The target is a 3'-5' exonuclease domain-containing protein from Brassicaceae: MFLEVDLGIARIKTTIAKYQKQVDEAIQALMSSSMNRNRLIGLDTIQWQTPSGKSKIALLQLSDGSQCLIVRIVYFYRLPQSLFNFLSFPGFTFVGFGIKDAMASLREEHGLVCKNVLEAGHSGSRSSMLYLVKNELRTMPIPPIHYMPATWCPEDDLTDDLVKLAVSNAHTAFRIRDKLIFYP

The starting design is a 68-residue minibinder: MSEEEERARDARFFASFDEVFSAVRDGAPPETLRALLAKMRRLAEGSPDLQEIYELMREYVERVIAAS

Backbone model:
């Protein structure tokens, strides 16, 4: 199932994936997109707190200039092989704010490894993201939230605001680095 | 080609993509990897976008072969 998310500067075809086929098809679309000439994919995660108090990844977002995949991790006993293959394929570069920390969590929790990564911000700070969005993309920054409140549960329906935030995090990382490559 | 036929071709291409990746992971010999690449190349015919992905995979596989 997918929907269109309006970020103002772009309208993003978004797949919220709970099943392997949804992930497989969204990855195929990301890989074959004519709008991704630089082979860049924005990557971000959103975490939740388990009942034991441990933080774990709830959402994994992958975005280019026109589309986003949101993987709802809780619905997978084992993540699809296509996701492992895509992240480890050196033909694409995965860009994110604080991407080293996101990759460390993905590796520890799920064994996911990105072959090529690129930091979108300056030292990966939230201030860097907000500054870059305002000054490079010339739009109002959406403050990123990477952790859900303690009352939130990963099986909860995703609100429109949460979906917009999740898409914005990954898409913004893509836009920042795609702009820097395209307009050196 | 119809939209349904394109979707089926794309599905076969990406199945071939995953097959190549698995063979690299499993340490398949160069002749096997090149045969799998040839299959992937044929499945990309008629699609400039898929041909580009094939070229990226070919470059990766050749680096793996050269490093072995």
């Amino acid at each position: 199932m997918f929907l269109e998310v309006d970020l103002g500067i772009a309208r993003i075809k978004t797949t919220i994936a709970k099943y392997q086929k949804q992930v497989d098809e969204a990855i195929q679309a990301l890989m074959s997109s004519s709008m991704n000439r630089n082979r860049l994919i924005g990557l971000d995660t959103i975490q939740w707190q388990t009942p034991s108090g441990k933080s774990k990844i709830a959402l994994l977002q992958l975005s280019d200039g026109s589309q986003c995949l949101i993987v709802r991790i809780v619905y997978f006993y084992r993540l699809p092989q296509s996701l492992f293959n895509f992240l480890s394929f050196p033909g694409f570069t995965f860009v994110g704010f604080g991407i080293k920390d996101a990759m460390a969590s993905l590796r520890e929790e799920h064994g996911l490894v990105c072959k090529n990564v690129l930091e979108a911000g300056h030292s990966g700070s939230r201030s860097s993201m907000l500054y870059l969005v305002k000054n490079e993309l010339r739009t109002m920054p959406i403050p990123p939230i990477h952790y859900m409140p303690a009352t939130w549960c990963p099986e909860d329906d995703l609100t429109d605001d949460l979906v917009k935030l999740a898409v914005s995090n990954a898409h913004t990382a893509f836009r920042i680095r795609d702009k820097l490559i395209f307009y050196p | 080609m119809s939209e349904e036929e394109e979707r089926a071709r794309d599905a076969r291409f990406f199945a071939s993509f995953d097959e190549v990746f698995s063979a690299v992971r499993d340490g398949a010999p160069p002749e096997t990897l090149r045969a799998l690449l040839a299959k992937m190349r044929r499945l990309a015919e008629g699609s400039p976008d898929l041909q580009e992905i094939y070229e990226l995979m070919r470059e990766y596989v050749e680096r793996v072969i050269a490093a072995s």

The site combines the target's helical residues Gln28, Met31, Ser32, Asn85 and Ser88 with its loop residues Ser34, Arg39, Phe89, Pro90 and Gly91. Binder helix 1 lies mainly against the helical part and helix 3 mainly against the loops, and both reach target Met31 and Phe89. All structures and binding changes described here are computed predictions, not measurements.

The first mutant has glutamate in place of binder Ser22, and predicted binding is much stronger than for the starting design. Serine at this helix 1 position has no lasting contact, whereas glutamate rests against target Asn85 and hydrogen bonds to it, probably thanks to its longer reach. Helix 3 also gains contacts with target Met35 and Phe89, though binder Glu52 loses its salt bridge to target Arg39. This mutant becomes the reference, the best design so far, on which further mutations are made and judged.

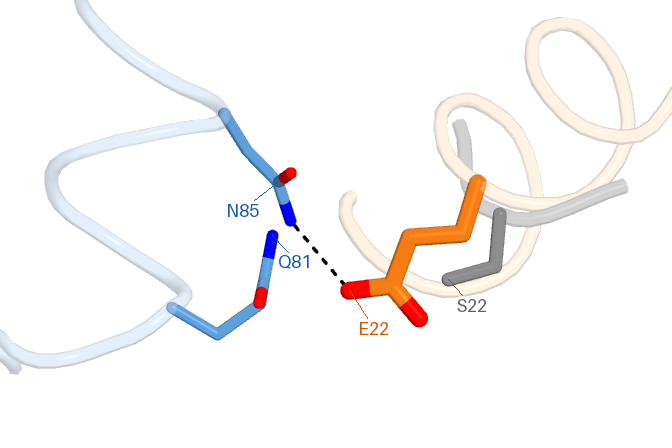
Glutamate (orange) in place of binder Ser22 (gray), with target Gln81 and Asn85 in blue. Throughout, dashed lines are the polar contacts of just the one model drawn; the text goes by what most predictions agree on, which may be fewer bonds.

Methionine in place of binder Phe17 is strongly disfavored by the calculation. The helix 1 phenylalanine sits against target Met31 and Phe89, and the mutant cannot be placed reliably. Methionine is also hydrophobic, so the ring's size and flat shape seem to matter.

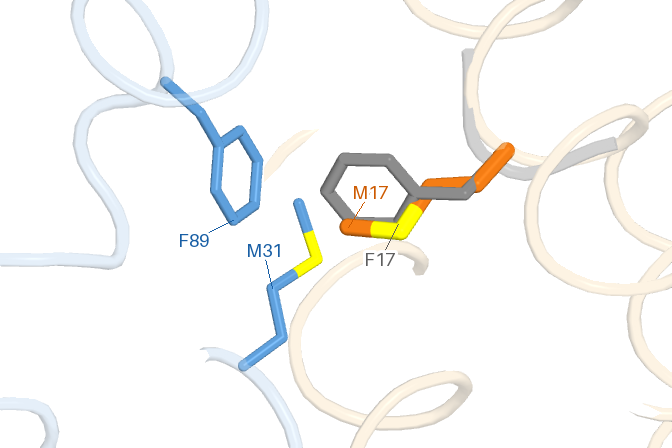
Methionine in place of Phe17, overlaid on the reference pose beside target Met31 and Phe89.

Leucine in place of binder Glu22, valine in place of Ile53 and phenylalanine in place of Leu56 are together expected to hurt greatly. No dependable pose emerges. Leucine cannot keep the hydrogen bond to target Asn85, valine offers less to target Met31 and Met35, and phenylalanine may crowd target Phe89 and Gly91. Any of these could be responsible.

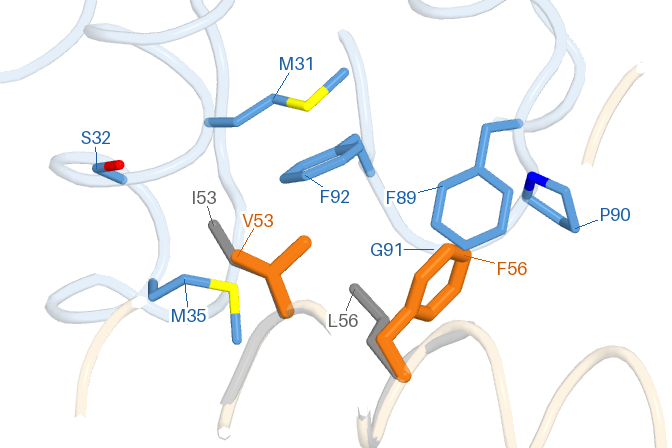
Phenylalanine in place of Leu56 and valine in place of Ile53, overlaid on the reference pose near target Met31, Met35, Phe89 and Gly91.

With asparagine in place of binder Asp18, alanine in place of Leu43 and arginine in place of Ser68, predicted binding is stronger. Asparagine keeps the helix 1 hydrogen bond to target Asn85 while shedding a charge. Position 43 in helix 2 and position 68 at the chain's end make no steady contact before or after. The pose shifts: binder Phe14 gains target Asp24, Ile27 and Ser82, helix 3 leaves target Met35, and binder Tyr60 leaves target Phe89. No single mutation can be credited, and all three enter the reference.

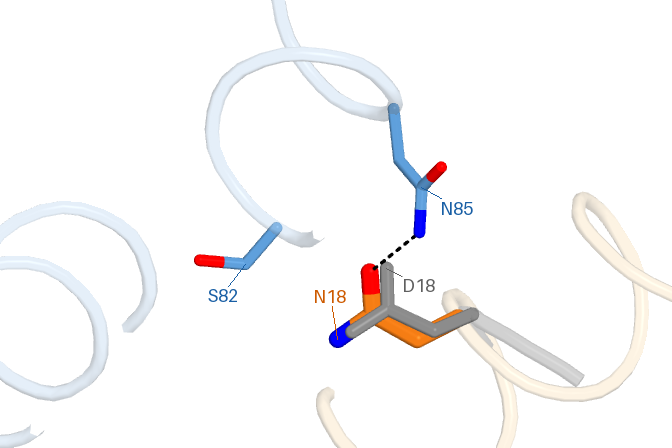
Asparagine in place of Asp18, with target Ser82 and Asn85.

Glutamine in place of binder Glu52 leaves predicted binding about the same. On helix 3, a salt bridge to target Arg39 gives way to a hydrogen bond, suggesting that a neutral polar partner is enough. The reference keeps glutamate.

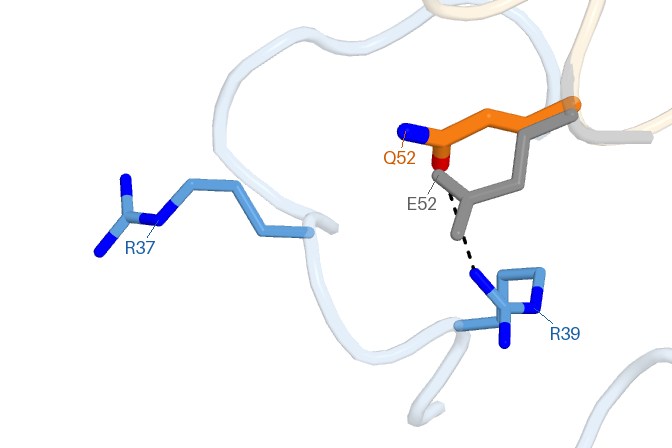
Glutamine in place of Glu52, with target Arg37 and Arg39.

Histidine in place of binder Asp10, tyrosine in place of Phe21 and tryptophan in place of Met57 make predicted binding far weaker, and the pose becomes uncertain. In the reference, Asp10 hydrogen bonds to target Ser32, while Phe21 and Met57 both meet target Phe89. Each replacement is larger, so crowding is plausible, but their effects cannot be separated.

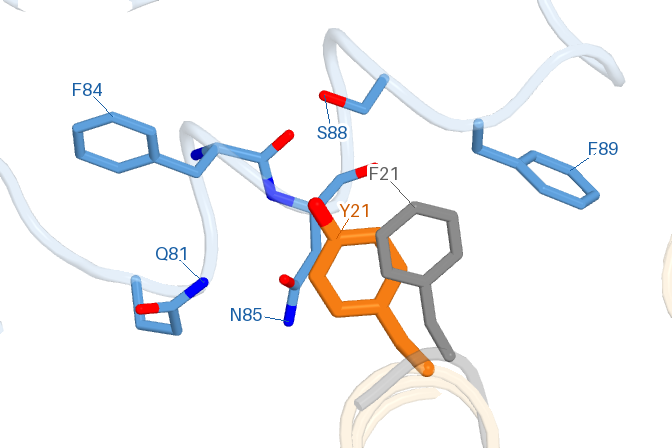
Tyrosine in place of Phe21, overlaid on the reference pose near target Asn85, Ser88 and Phe89.

Leucine in place of binder Arg63 is heavily disfavored by the calculation. This helix 3 arginine only grazes target Pro90, and leucine makes no persistent contact. The contacts do not explain so large a loss.

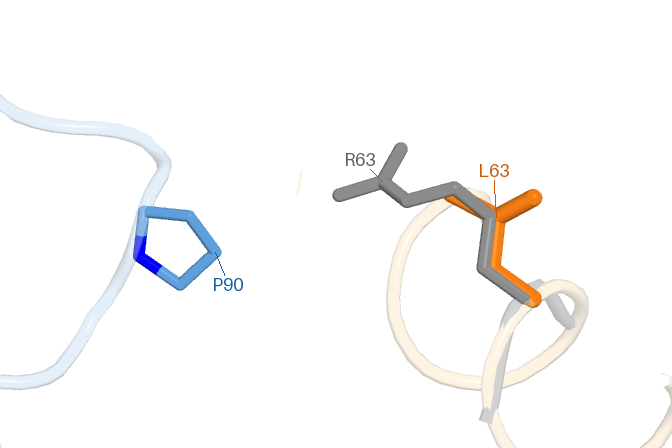
Leucine in place of Arg63, with target Pro90.

A mutant with valine in place of binder Ala11, aspartate in place of Phe13 and arginine in place of Ile53 has much weaker predicted binding and no reliable pose. The two helix 1 positions only brush target Gln28 and Met31, but Ile53 nestles against target Met31 and Phe92. Placing charges beside this nonpolar patch is a likely cause, though no mutation is tested alone.

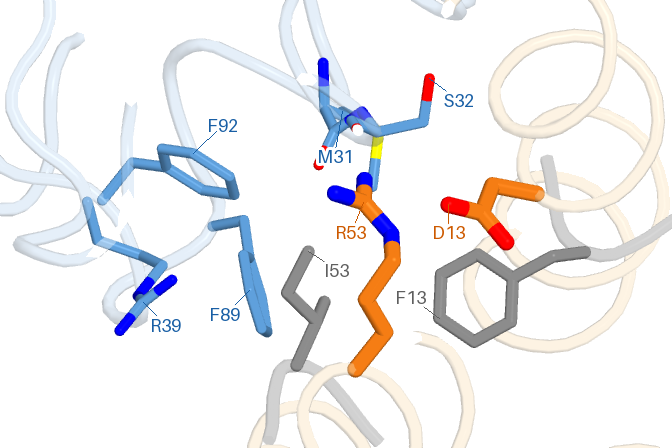
Arginine in place of Ile53 and aspartate in place of Phe13, overlaid on the reference pose near target Met31, Phe89 and Phe92.

Alanine in place of binder Glu22 is expected to hurt badly. Both the contact with target Gln81 and the hydrogen bond to target Asn85 disappear. Like the original serine, alanine seems too short to reach them.

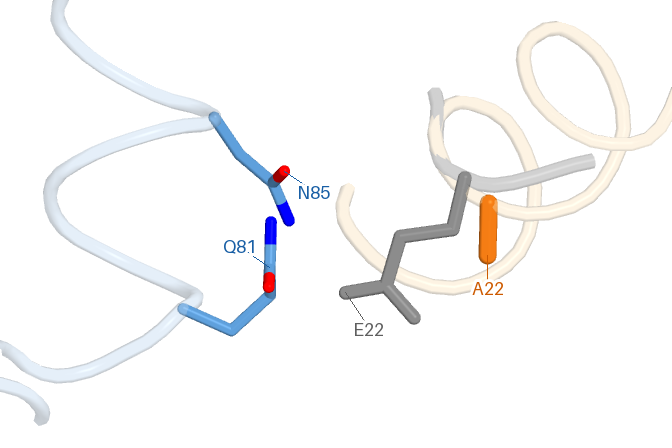
Alanine in place of Glu22, with target Gln81 and Asn85.

Methionine in place of binder Phe21 is favored by the calculation. Either side chain lies against target Asn85, Ser88 and Phe89, but the helix 1 neighbors gain contacts: Phe17 with target Asn85 and Phe86, and Asn18 with target Ser82. The slimmer, flexible chain may let the helix settle more closely. Met21 joins the reference.

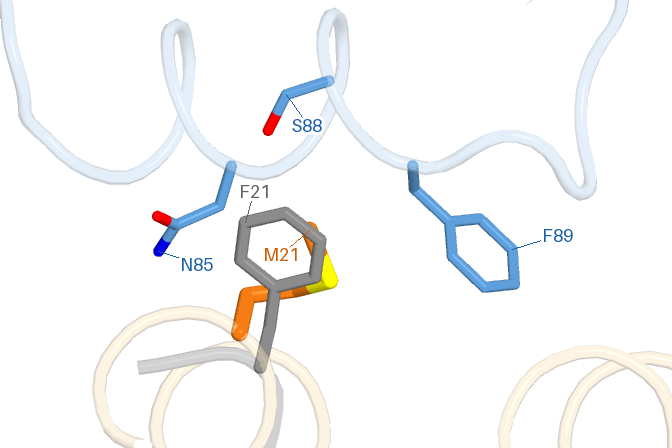
Methionine in place of Phe21, with target Asn85, Ser88 and Phe89.

With asparagine in place of binder Phe17, predicted binding is far weaker. The ring now touches target Met31, Asn85, Phe86 and Phe89, and without it no convincing pose is found. A small amide probably cannot cover this largely hydrophobic surface, where even methionine falls short.

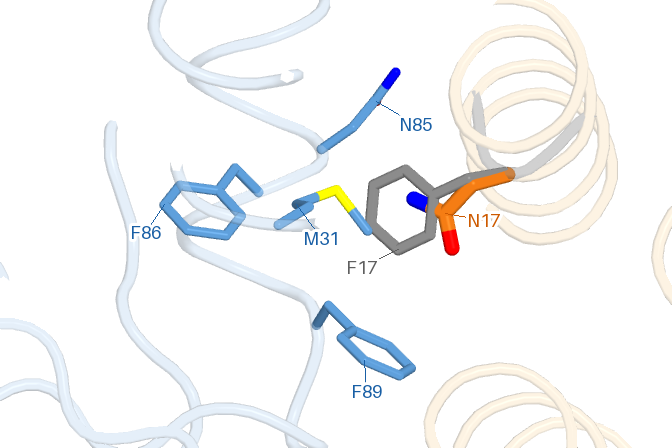
Asparagine in place of Phe17, overlaid on the reference pose beside target Met31, Asn85, Phe86 and Phe89.

Alanine in place of binder Arg25 is expected to make little difference. It removes a hydrogen bond from helix 1 to target Gln81, which therefore appears dispensable. The reference retains arginine.

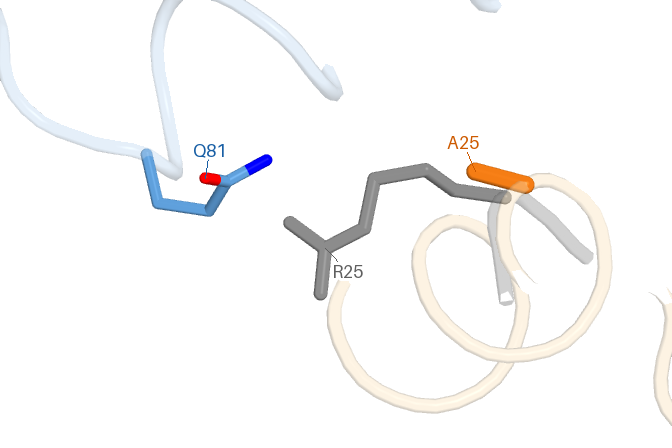
Alanine in place of Arg25, with target Gln81.

Arginine in place of binder Met21 sharply weakens predicted binding. The binder adopts a different pose, where arginine forms salt bridges with target Asp44 and Glu136, touches target Phe97 and hydrogen bonds to target Asn169. The charge probably fits poorly beside target Phe89, and attractive contacts elsewhere need not mean a better design.

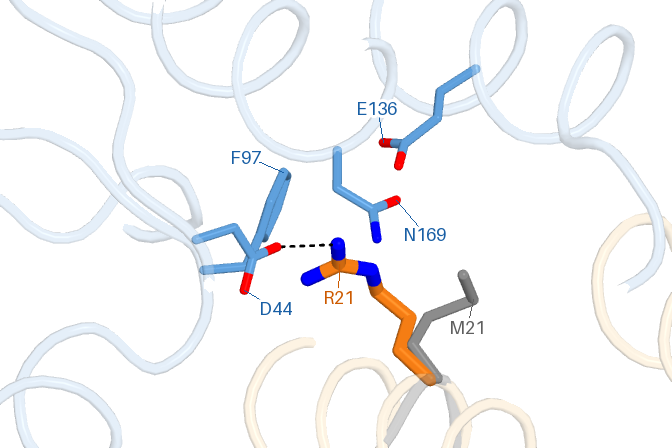
Arginine in place of Met21, with the reference binder overlaid on the new pose near target Asp44, Phe97, Glu136 and Asn169.

Glutamate in place of binder Arg7, glutamate in place of Asn18 and phenylalanine in place of Leu56 are strongly disfavored by the calculation, leaving the pose unresolved. In the reference, Arg7 skims target Gln28, Asn18 hydrogen bonds to target Asn85, and Leu56 rests on target Gly91. Both mutants containing Phe56 fare poorly, hinting at limited room against the loop, but both carry other mutations.

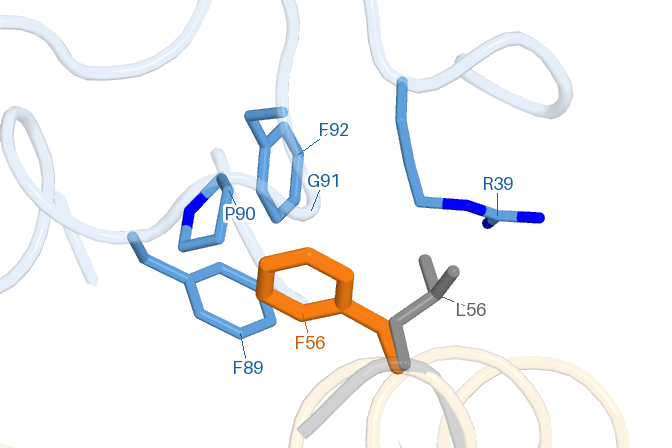
Phenylalanine in place of Leu56, overlaid on the reference pose near target Arg39, Phe89, Pro90, Gly91 and Phe92.

Arginine in place of binder Asn18, with proline in place of both Glu52 and Ile53, is expected to hurt severely. The pose shifts, position 18 loses its hydrogen bond to target Asn85, and position 52 loses its salt bridge to target Arg39. Despite some new contacts, binder Phe14 leaves target Ile27 and Met31, and binder Phe17 leaves target Phe86. Proline lacks the backbone hydrogen that a helix needs, so the pair may distort helix 3, though arginine could also contribute.

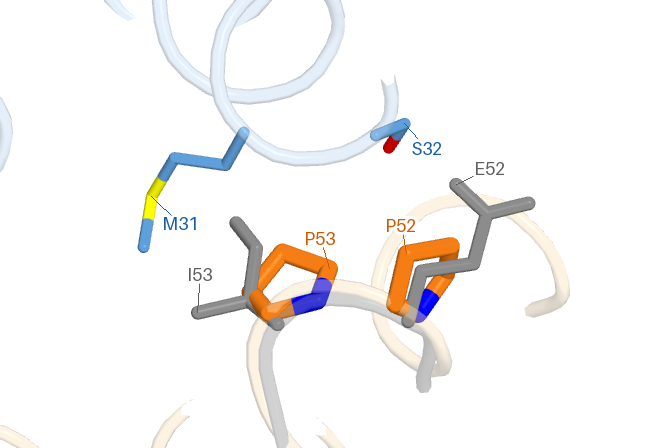
Proline in place of Glu52 and Ile53, with the reference binder overlaid on the new pose near target Met31 and Ser32.

The best design overall carries Asn18, Met21, Glu22, Ala43 and Arg68: MSEEEERARDARFFASFNEVMEAVRDGAPPETLRALLAKMRRAAEGSPDLQEIYELMREYVERVIAAR

Its predicted binding is much stronger than that of the starting design, and its interface is modelled with confidence.

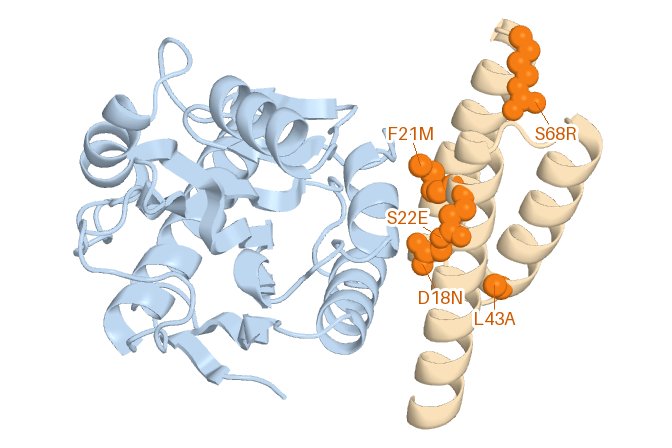
The final complex, with the target pale blue, the binder pale orange and side chains that differ from the start as orange spheres.

The predictions favor a binder that covers target Met31 and Phe89 with closely fitting hydrophobic side chains. Helix 1 supplies aromatic Phe14 and Phe17, along with position 21, where methionine is preferred to phenylalanine. Helix 3 adds Ile53, Leu56, Met57 and Tyr60 over this patch and the adjoining loop, although none is tested alone. Around target Asn85, the favored design uses hydrogen bonds from Asn18 and from Glu22, whose length appears important. Binder position 52 accepts glutamate or glutamine and position 25 tolerates alanine, while Arg63 is worth keeping despite its slight contact.

The calculations argue against replacing the ring at binder position 17, shortening position 22 or putting arginine at 21. On the less certain evidence of combined mutations, they also discourage charges at 13 and 53, bulkier residues at 56 and 57, and prolines within helix 3.